Side-chain replacements in a minibinder against a heavy-metal-associated domain

The target was a heavy-metal-associated domain-containing protein from Eubacteriales, or possibly one domain of it. Its binding site combined glycine-bearing loops, a pair of cysteines and a group of acidic side chains.

Target sequence: MTKYKIKIDGMGCQKCVDNVERAFAGDGRIKQYEVKVGEAIVECDLTKEELKDLIDDAGYDLETVEEIEKM

Starting sequence of the 87-residue helical binder: SREERYRRLMRLMRRAEDYLSDREVEEVIDIAEDEIRDMDEDDREHFEFMLRRIRSAFRAGNRERVRRYARQFRRRLEIRRRELAAQ

Co-folded model of the target and the binder:
């Protein structure tokens, strides 16, 4: 279980935020999330590469990822 | 039809992503603006936003961002088309 702070390119409106939230809600590896324009805090059982793939499949680009807590 | 509009937009975004010339990208942006104007309300605001990002990147001369944003637009169109086909 890892907590990441991420910046997401292409997520600049509320509909974009909604789209990313739906992608997170639909993936059982995502445990908690807080999404806002351009960035998110996410607790998940994903590696950085898996998180990038999830964001890419949702139609956006993971710009940066910072591991802020391992639980 | 809605399907035909989304296919046209996907082809337009592919042209922008290929970025063969500034003139072609400018034409693509103008045509896409007209296509989005006629979208159903559910999608119009979102794709208007996505086009504004492409236009802003184009005006700034940032070809890499134009390509990236066009790819994002095309991916969102693909996802939306699949959602609509599944009802």
């Amino acid at each position: 279980m890892t907590k990441y702070k991420i910046k997401i390119d292409g997520m600049g409106c509320q509909k974009c935020v909604d789209n990313v939230e739906r992608a997170f809600a639909g993936d059982g590896r995502i445990k908690q999330y807080e999404v806002k324009v351009g960035e998110a805090i996410v607790e998940c059982d994903l590696t950085k590469e898996e998180l990038k793939d999830l964001i890419d499949d949702a139609g956006y680009d993971l710009e940066t990822v910072e591991e802020i807590e391992k639980m | 039809s809605r399907e035909e509009r989304y296919r046209r937009l996907m082809r337009l975004m592919r042209r922008a992503e290929d970025y063969l010339s500034d003139r072609e990208v400018e034409e693509v942006i103008d045509i896409a603006e007209d296509e989005i104007r006629d979208m159903d309300e559910d999608d119009r605001e979102h794709f208007e936003f996505m086009l504004r990002r492409i236009r802003s990147a184009f005006r700034a001369g940032n070809r890499e961002r134009v390509r990236r944003y066009a790819r994002q637009f095309r991916r969102r169109l693909e996802i939306r088309r699949r959602e609509l086909a599944a009802q």

Every structure and outcome described here was computed rather than measured.

In the starting model, binder helix 3 laid F49 against target G12, C13 and C16, while helix 4 presented arginines to target D9, D56 and D61. Each variant was made from, and compared with, the best design up to that point, called the parent sequence. All replacements were in the binder, and residues belong to it unless marked as the target's.

R65A, in helix 4, was predicted to leave binding about the same. The arginine only grazed target D9, and alanine made no lasting contact, so there was apparently little to lose in this setting. The parent sequence kept R65.

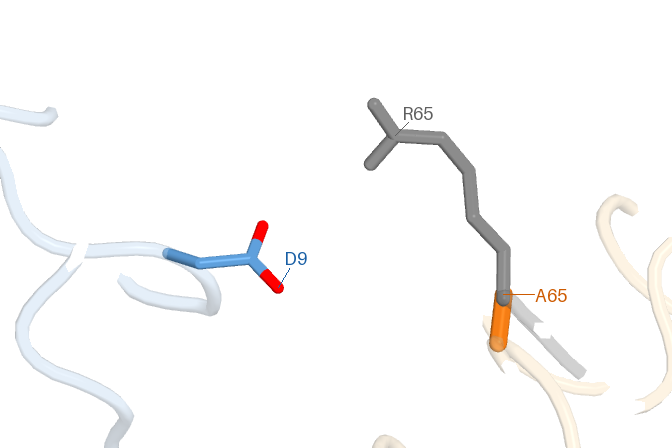
R65A near target D9, with the old side chain in gray, the new one in orange and the target in blue. Dashes in these pictures mark polar contacts in a single prediction; only those that persist from model to model count as bonds in the text.

M10I with H46E was predicted to strengthen binding greatly. Position 10, in helix 1, had no steady target contact before or after. In helix 3, H46 had rested against target K15; glutamate kept that contact and added hydrogen bonds to target N19 and Y60. Elsewhere, R75 gained a salt bridge to target D61, and R76 moved a hydrogen bond from target N19 to Y60. A carboxylate that accepts hydrogen bonds beside a lysine plausibly suited this spot, although neither replacement was tested alone. Both entered the parent sequence.

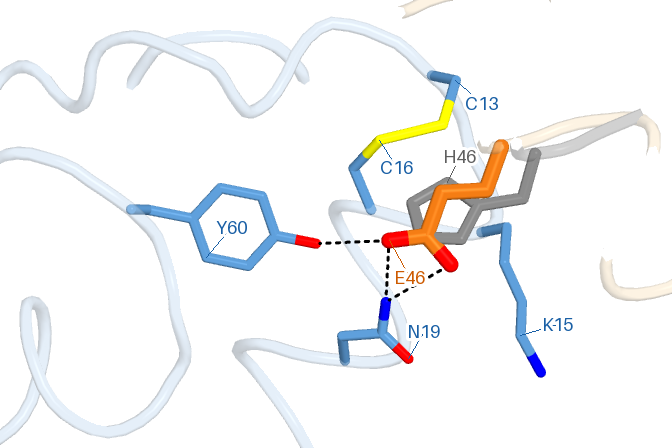
H46E among target C13, K15, C16, N19 and Y60.

Combining F49Q and I79F was expected to reduce affinity sharply. F49 had covered target G12, C13 and C16, and I79, in helix 4, had leaned on target A58. The variant could not be placed reliably, so its contacts were unknown. Glutamine may have been too polar for the cysteine patch, or phenylalanine too bulky at position 79.

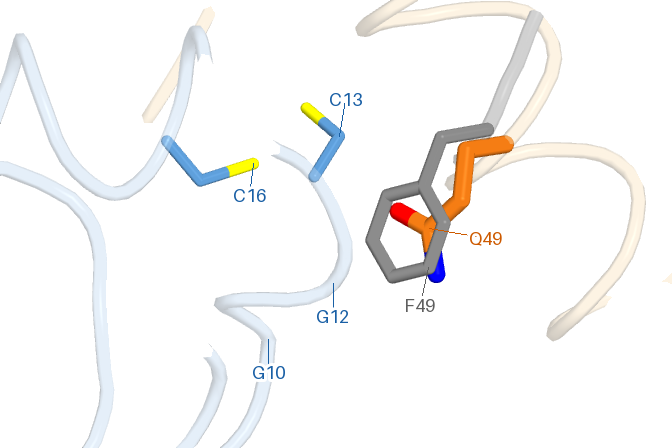
F49Q beside target G10, G12, C13 and C16.

E46F, R71Y and R75W together were predicted to weaken binding severely. In the parent sequence, E46 hydrogen-bonded to target N19 and Y60, R71 paired with target D61, and R75 paired with target D56 and D61. No dependable binding arrangement emerged, perhaps because aromatic rings could not stand in for these charged groups.

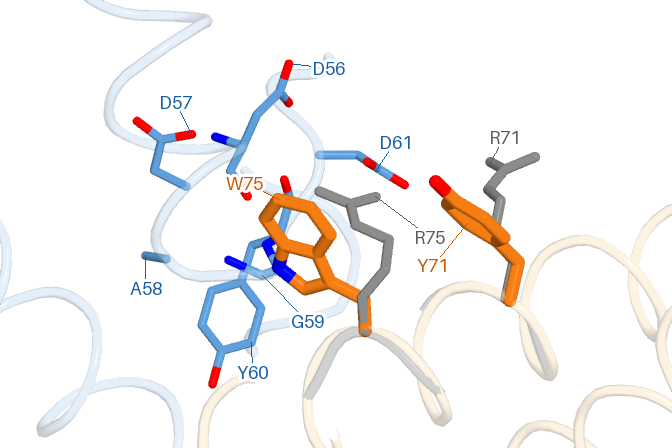
R75W and R71Y laid onto the parent sequence's pose, near target D56, G59, Y60 and D61.

A variant carrying Y69R, R75N and R76M was expected to reduce affinity greatly. Y69 had only brushed target D9, but R75 had supplied salt bridges, and R76 had hydrogen-bonded to target Y60 and the backbone of target A58. The new complex was too uncertain to interpret, though losing neighboring arginines from helix 4 was a plausible cause.

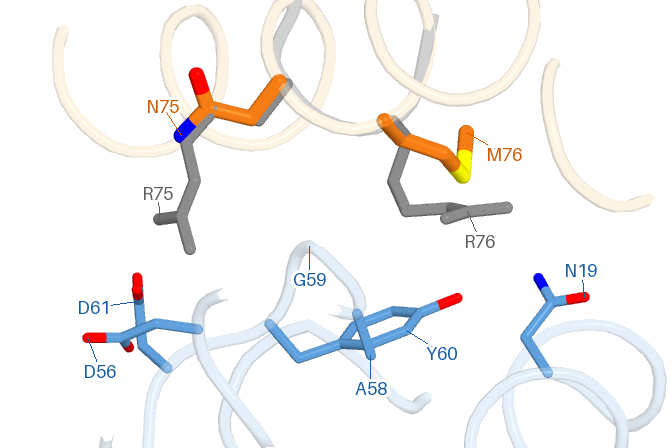
R76M and R75N superimposed on the parent sequence's pose, with target N19, D56, A58, Y60 and D61.

R53N, R71K and R76G were predicted to weaken binding substantially. R53, in helix 3, had formed a salt bridge with target D9, R71 had formed one with target D61, and R76 had lain across target G59 and Y60. The variant found no convincing position. Glycine removes side-chain packing and tends to destabilize helices, but its share of the loss could not be separated.

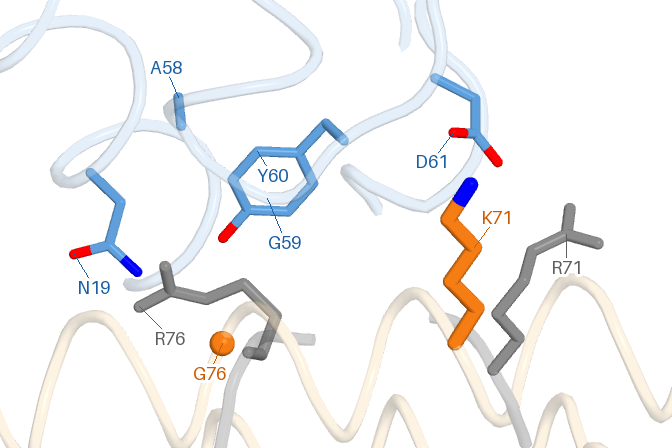
R76G and R71K near target N19, A58, G59, Y60 and D61.

Pairing Q72L with R75Y was expected to reduce affinity by a wide margin. Q72, in helix 4, had hydrogen-bonded to target D9 and D61, whereas leucine sat against target G59 and Y60. Tyrosine touched target D56 without the salt bridges of R75, and F49 lost contact with both target cysteines. The new packing seemed poor compensation for these losses.

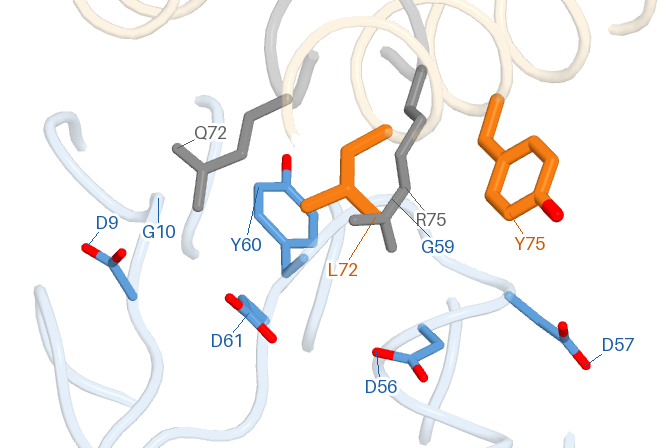
Q72L and R75Y with target D9, D56, G59, Y60 and D61.

F58H, in helix 3, was predicted to strengthen binding. Neither side chain made steady contact with the target, so the contacts did not explain the gain. H58 joined I10 and E46 in the parent sequence.

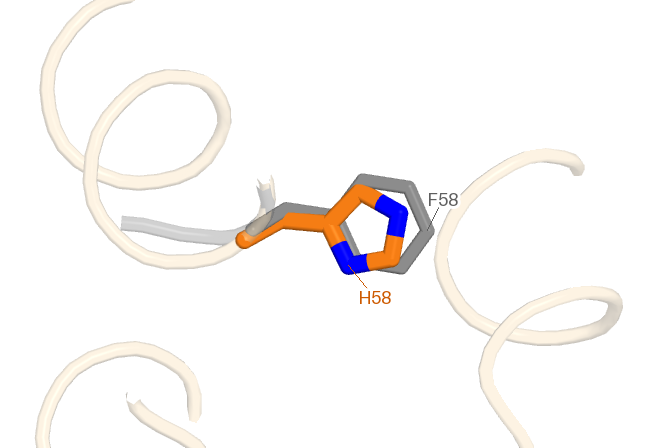
F58H, with no target residue close enough to be drawn.

On its own, I79D was predicted to weaken binding drastically. Isoleucine had given target A58 a nonpolar partner, and with aspartate the binder had no reliable placement. A charged group is costly to strip of water beside a methyl group, which suggested that position 79 needed a hydrophobic side chain.

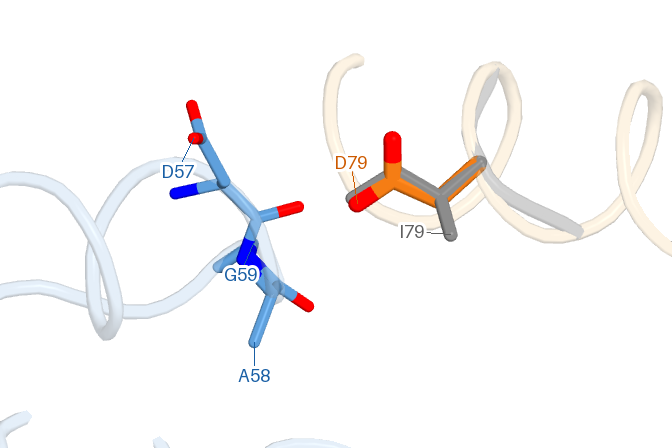
I79D laid onto the parent sequence's pose, beside target D57, A58 and G59.

The combination of D34R, S56Q and R75V was expected to reduce affinity. Positions 34, in helix 2, and 56, in helix 3, did not engage the target in either form. Valine exchanged the hydrogen bond from R75 to the backbone of target D56 for packing against target G59. R68 shifted its salt bridge from target D9 to D61, while E46 and Q72 lost hydrogen bonds to target Y60 and D9, respectively. No single replacement could be blamed, and the parent sequence stayed.

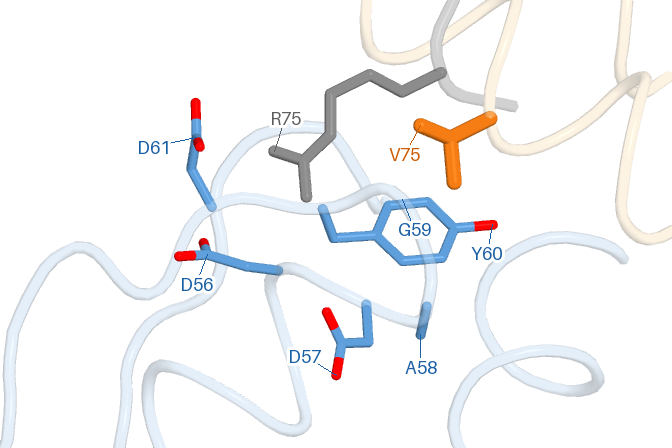
R75V alongside the target stretch from D56 to D61.

M50R plus R75S was predicted to weaken binding greatly. M50, in helix 3, had only skimmed target G10 and Y60, whereas arginine hydrogen-bonded to the backbone of target G59. Serine at 75 bonded to the target backbone at D57 instead of D56. Meanwhile F49 came away from target C13 and C16, so the new bonds may have come at the expense of the existing fit.

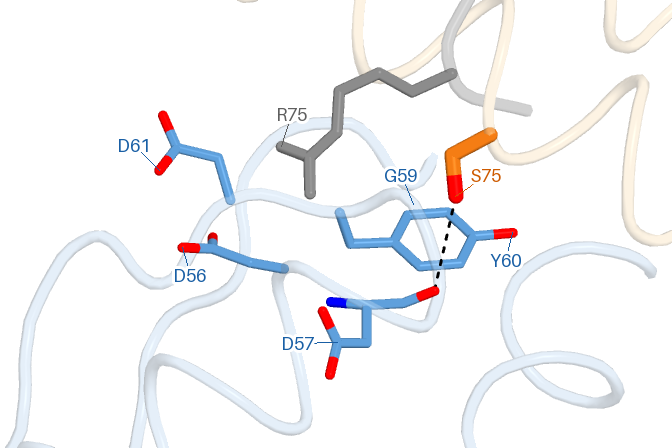
R75S near target D56, D57, G59, Y60 and D61.

The single replacement E46Y was expected to reduce affinity steeply. Glutamate had touched target K15 and hydrogen-bonded to target N19 and Y60, while tyrosine yielded no trustworthy complex. Although tyrosine can form hydrogen bonds, its bulk and lack of charge probably suited this spot poorly.

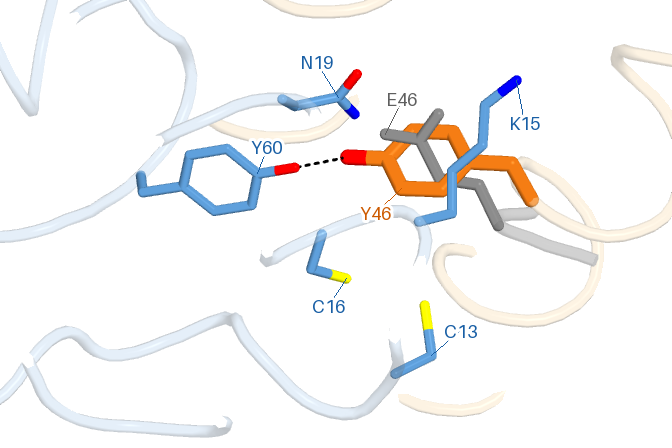
E46Y among target C13, K15, C16, N19 and Y60.

Together, D42M, E46D and R75L were predicted to weaken binding severely. D42, in helix 3, had made only glancing contact with target K15. Aspartate kept the charge of E46 but may have lacked the reach for its hydrogen bonds, and leucine could not donate the bond R75 had made to the target backbone. With the variant's placement unresolved, these remained guesses.

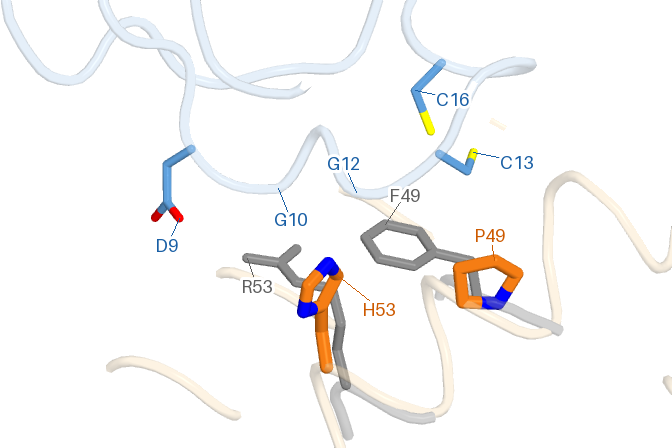
E46D and D42M near target K15, N19 and Y60.

F49P with R53H was expected to reduce affinity. Phenylalanine had spanned target G10, G12, C13 and C16, but proline, which can also distort a helix, reached only C13. Histidine lay against target G10 in place of the R53 salt bridge to target D9. R65 and Y69 took up contacts with that aspartate, apparently without making up for the losses.

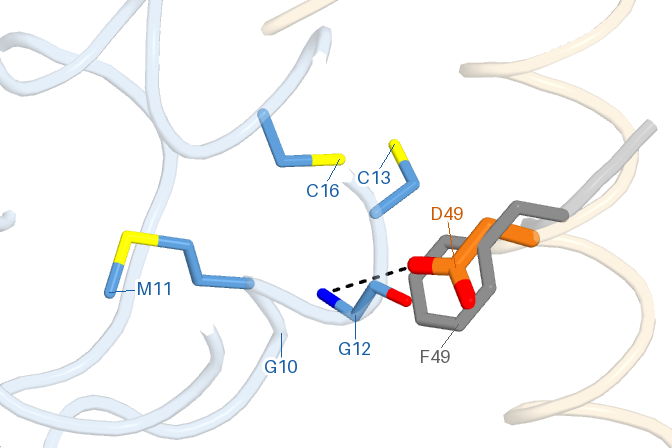
F49P and R53H with target D9, G10, G12, C13 and C16.

Introducing F49D, R71L and I79L was predicted to weaken binding sharply. Aspartate touched target G12 and C13 and hydrogen-bonded to that glycine's backbone, but lacked the ring's contacts with target G10 and C16. L71 lost a marginal contact with target D61, and L79 still met target A58. Reduced nonpolar coverage at position 49 was a likely contributor, though it was not isolated.

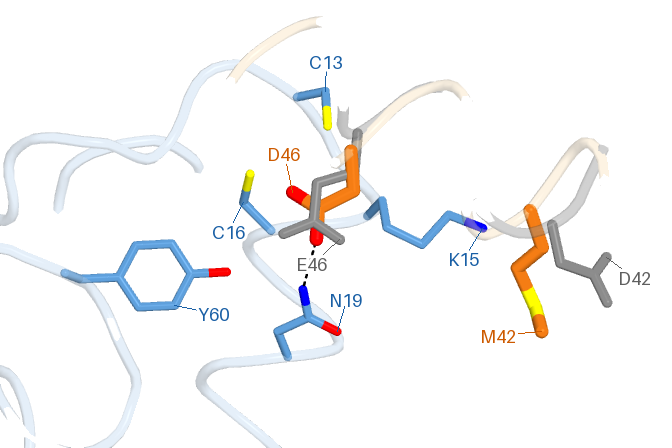
F49D beside target G10, M11, G12, C13 and C16.

The combination of D34R, R53N and R75V was expected to enhance affinity greatly. R34 made no steady contact, N53 gave up the salt bridge to target D9 and merely grazed target G10, and V75 traded a backbone hydrogen bond for packing against target G59. Target D9 gained a salt bridge from R65 and a hydrogen bond from Y69, although E46, Q72 and R76 each lost a hydrogen bond.

The earlier variant with D34R and R75V had fared worse against the same parent sequence, so the difference lay in adding R53N, omitting S56Q, or both. Shortening residue 53 may have let helix 4 engage target D9 more fully, a benefit that R76G or F49P could have masked in earlier variants. All three replacements were carried forward.

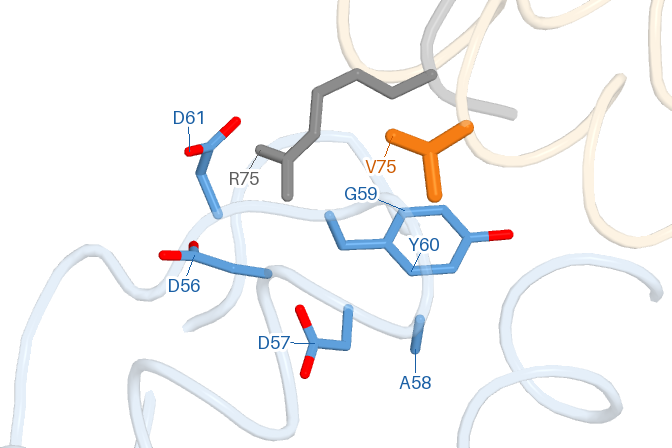
R75V with target D56, D57, A58, G59, Y60 and D61.

R68Y with R76N was predicted to weaken binding greatly. R68, in helix 4, had formed salt bridges with target D9 and E63, and R76 had hydrogen-bonded to target N19 and the backbone of target A58. No clear binding mode remained, plausibly because tyrosine lacked the charge and asparagine the reach.

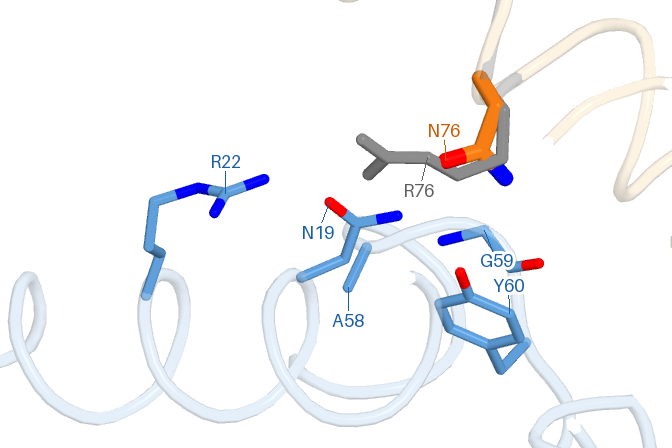
R76N superimposed on the parent sequence's pose, near target N19, R22, A58, G59 and Y60.

F49L, R68A and I79V were expected to reduce affinity drastically. Each shrank a side chain at the interface: F49 on the target cysteines, R68 at target D9 and E63, and I79 on target A58. The variant's position was uncertain, and the loss could have reflected thinner packing, missing salt bridges or both.

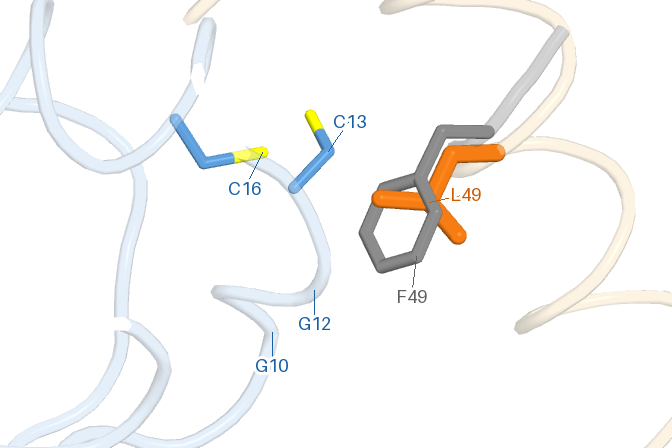
F49L beside target G10, G12, C13 and C16.

The best design overall carried M10I, D34R, H46E, R53N, F58H and R75V, which together were predicted to strengthen binding greatly over the start.

Final sequence: SREERYRRLIRLMRRAEDYLSDREVEEVIDIAEREIRDMDEDDREEFEFMLRNIRSAHRAGNRERVRRYARQFRVRLEIRRRELAAQ

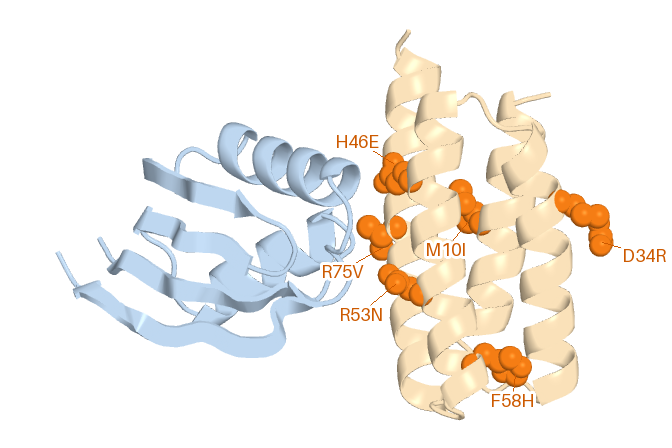
The final complex, with the target in pale blue, the binder in pale orange and side chains that differ from the start as orange spheres.

The predictions favored a binder that combined nonpolar packing with well-placed polar groups. On helix 3, they favored phenylalanine at 49 over target G12, C13 and C16, and glutamate at 46 beside target K15 and N19. On helix 4, they favored positive charges and hydrogen-bond donors (R65, R68, Y69, R71 and Q72) facing target D9, D61 and E63, a long arginine at 76 reaching target N19, A58 and Y60, and hydrophobic isoleucine at 79 against target A58. Valine at 75 was favored only in the company of N53 and R34, and histidine at 58 helped without steady target contact.

The clearest things to avoid, each shown by a single replacement, were tyrosine at 46 and aspartate at 79. The predictions also disfavored every variant that replaced F49, R68, R71, Q72 or R76, although those positions were only ever changed alongside others.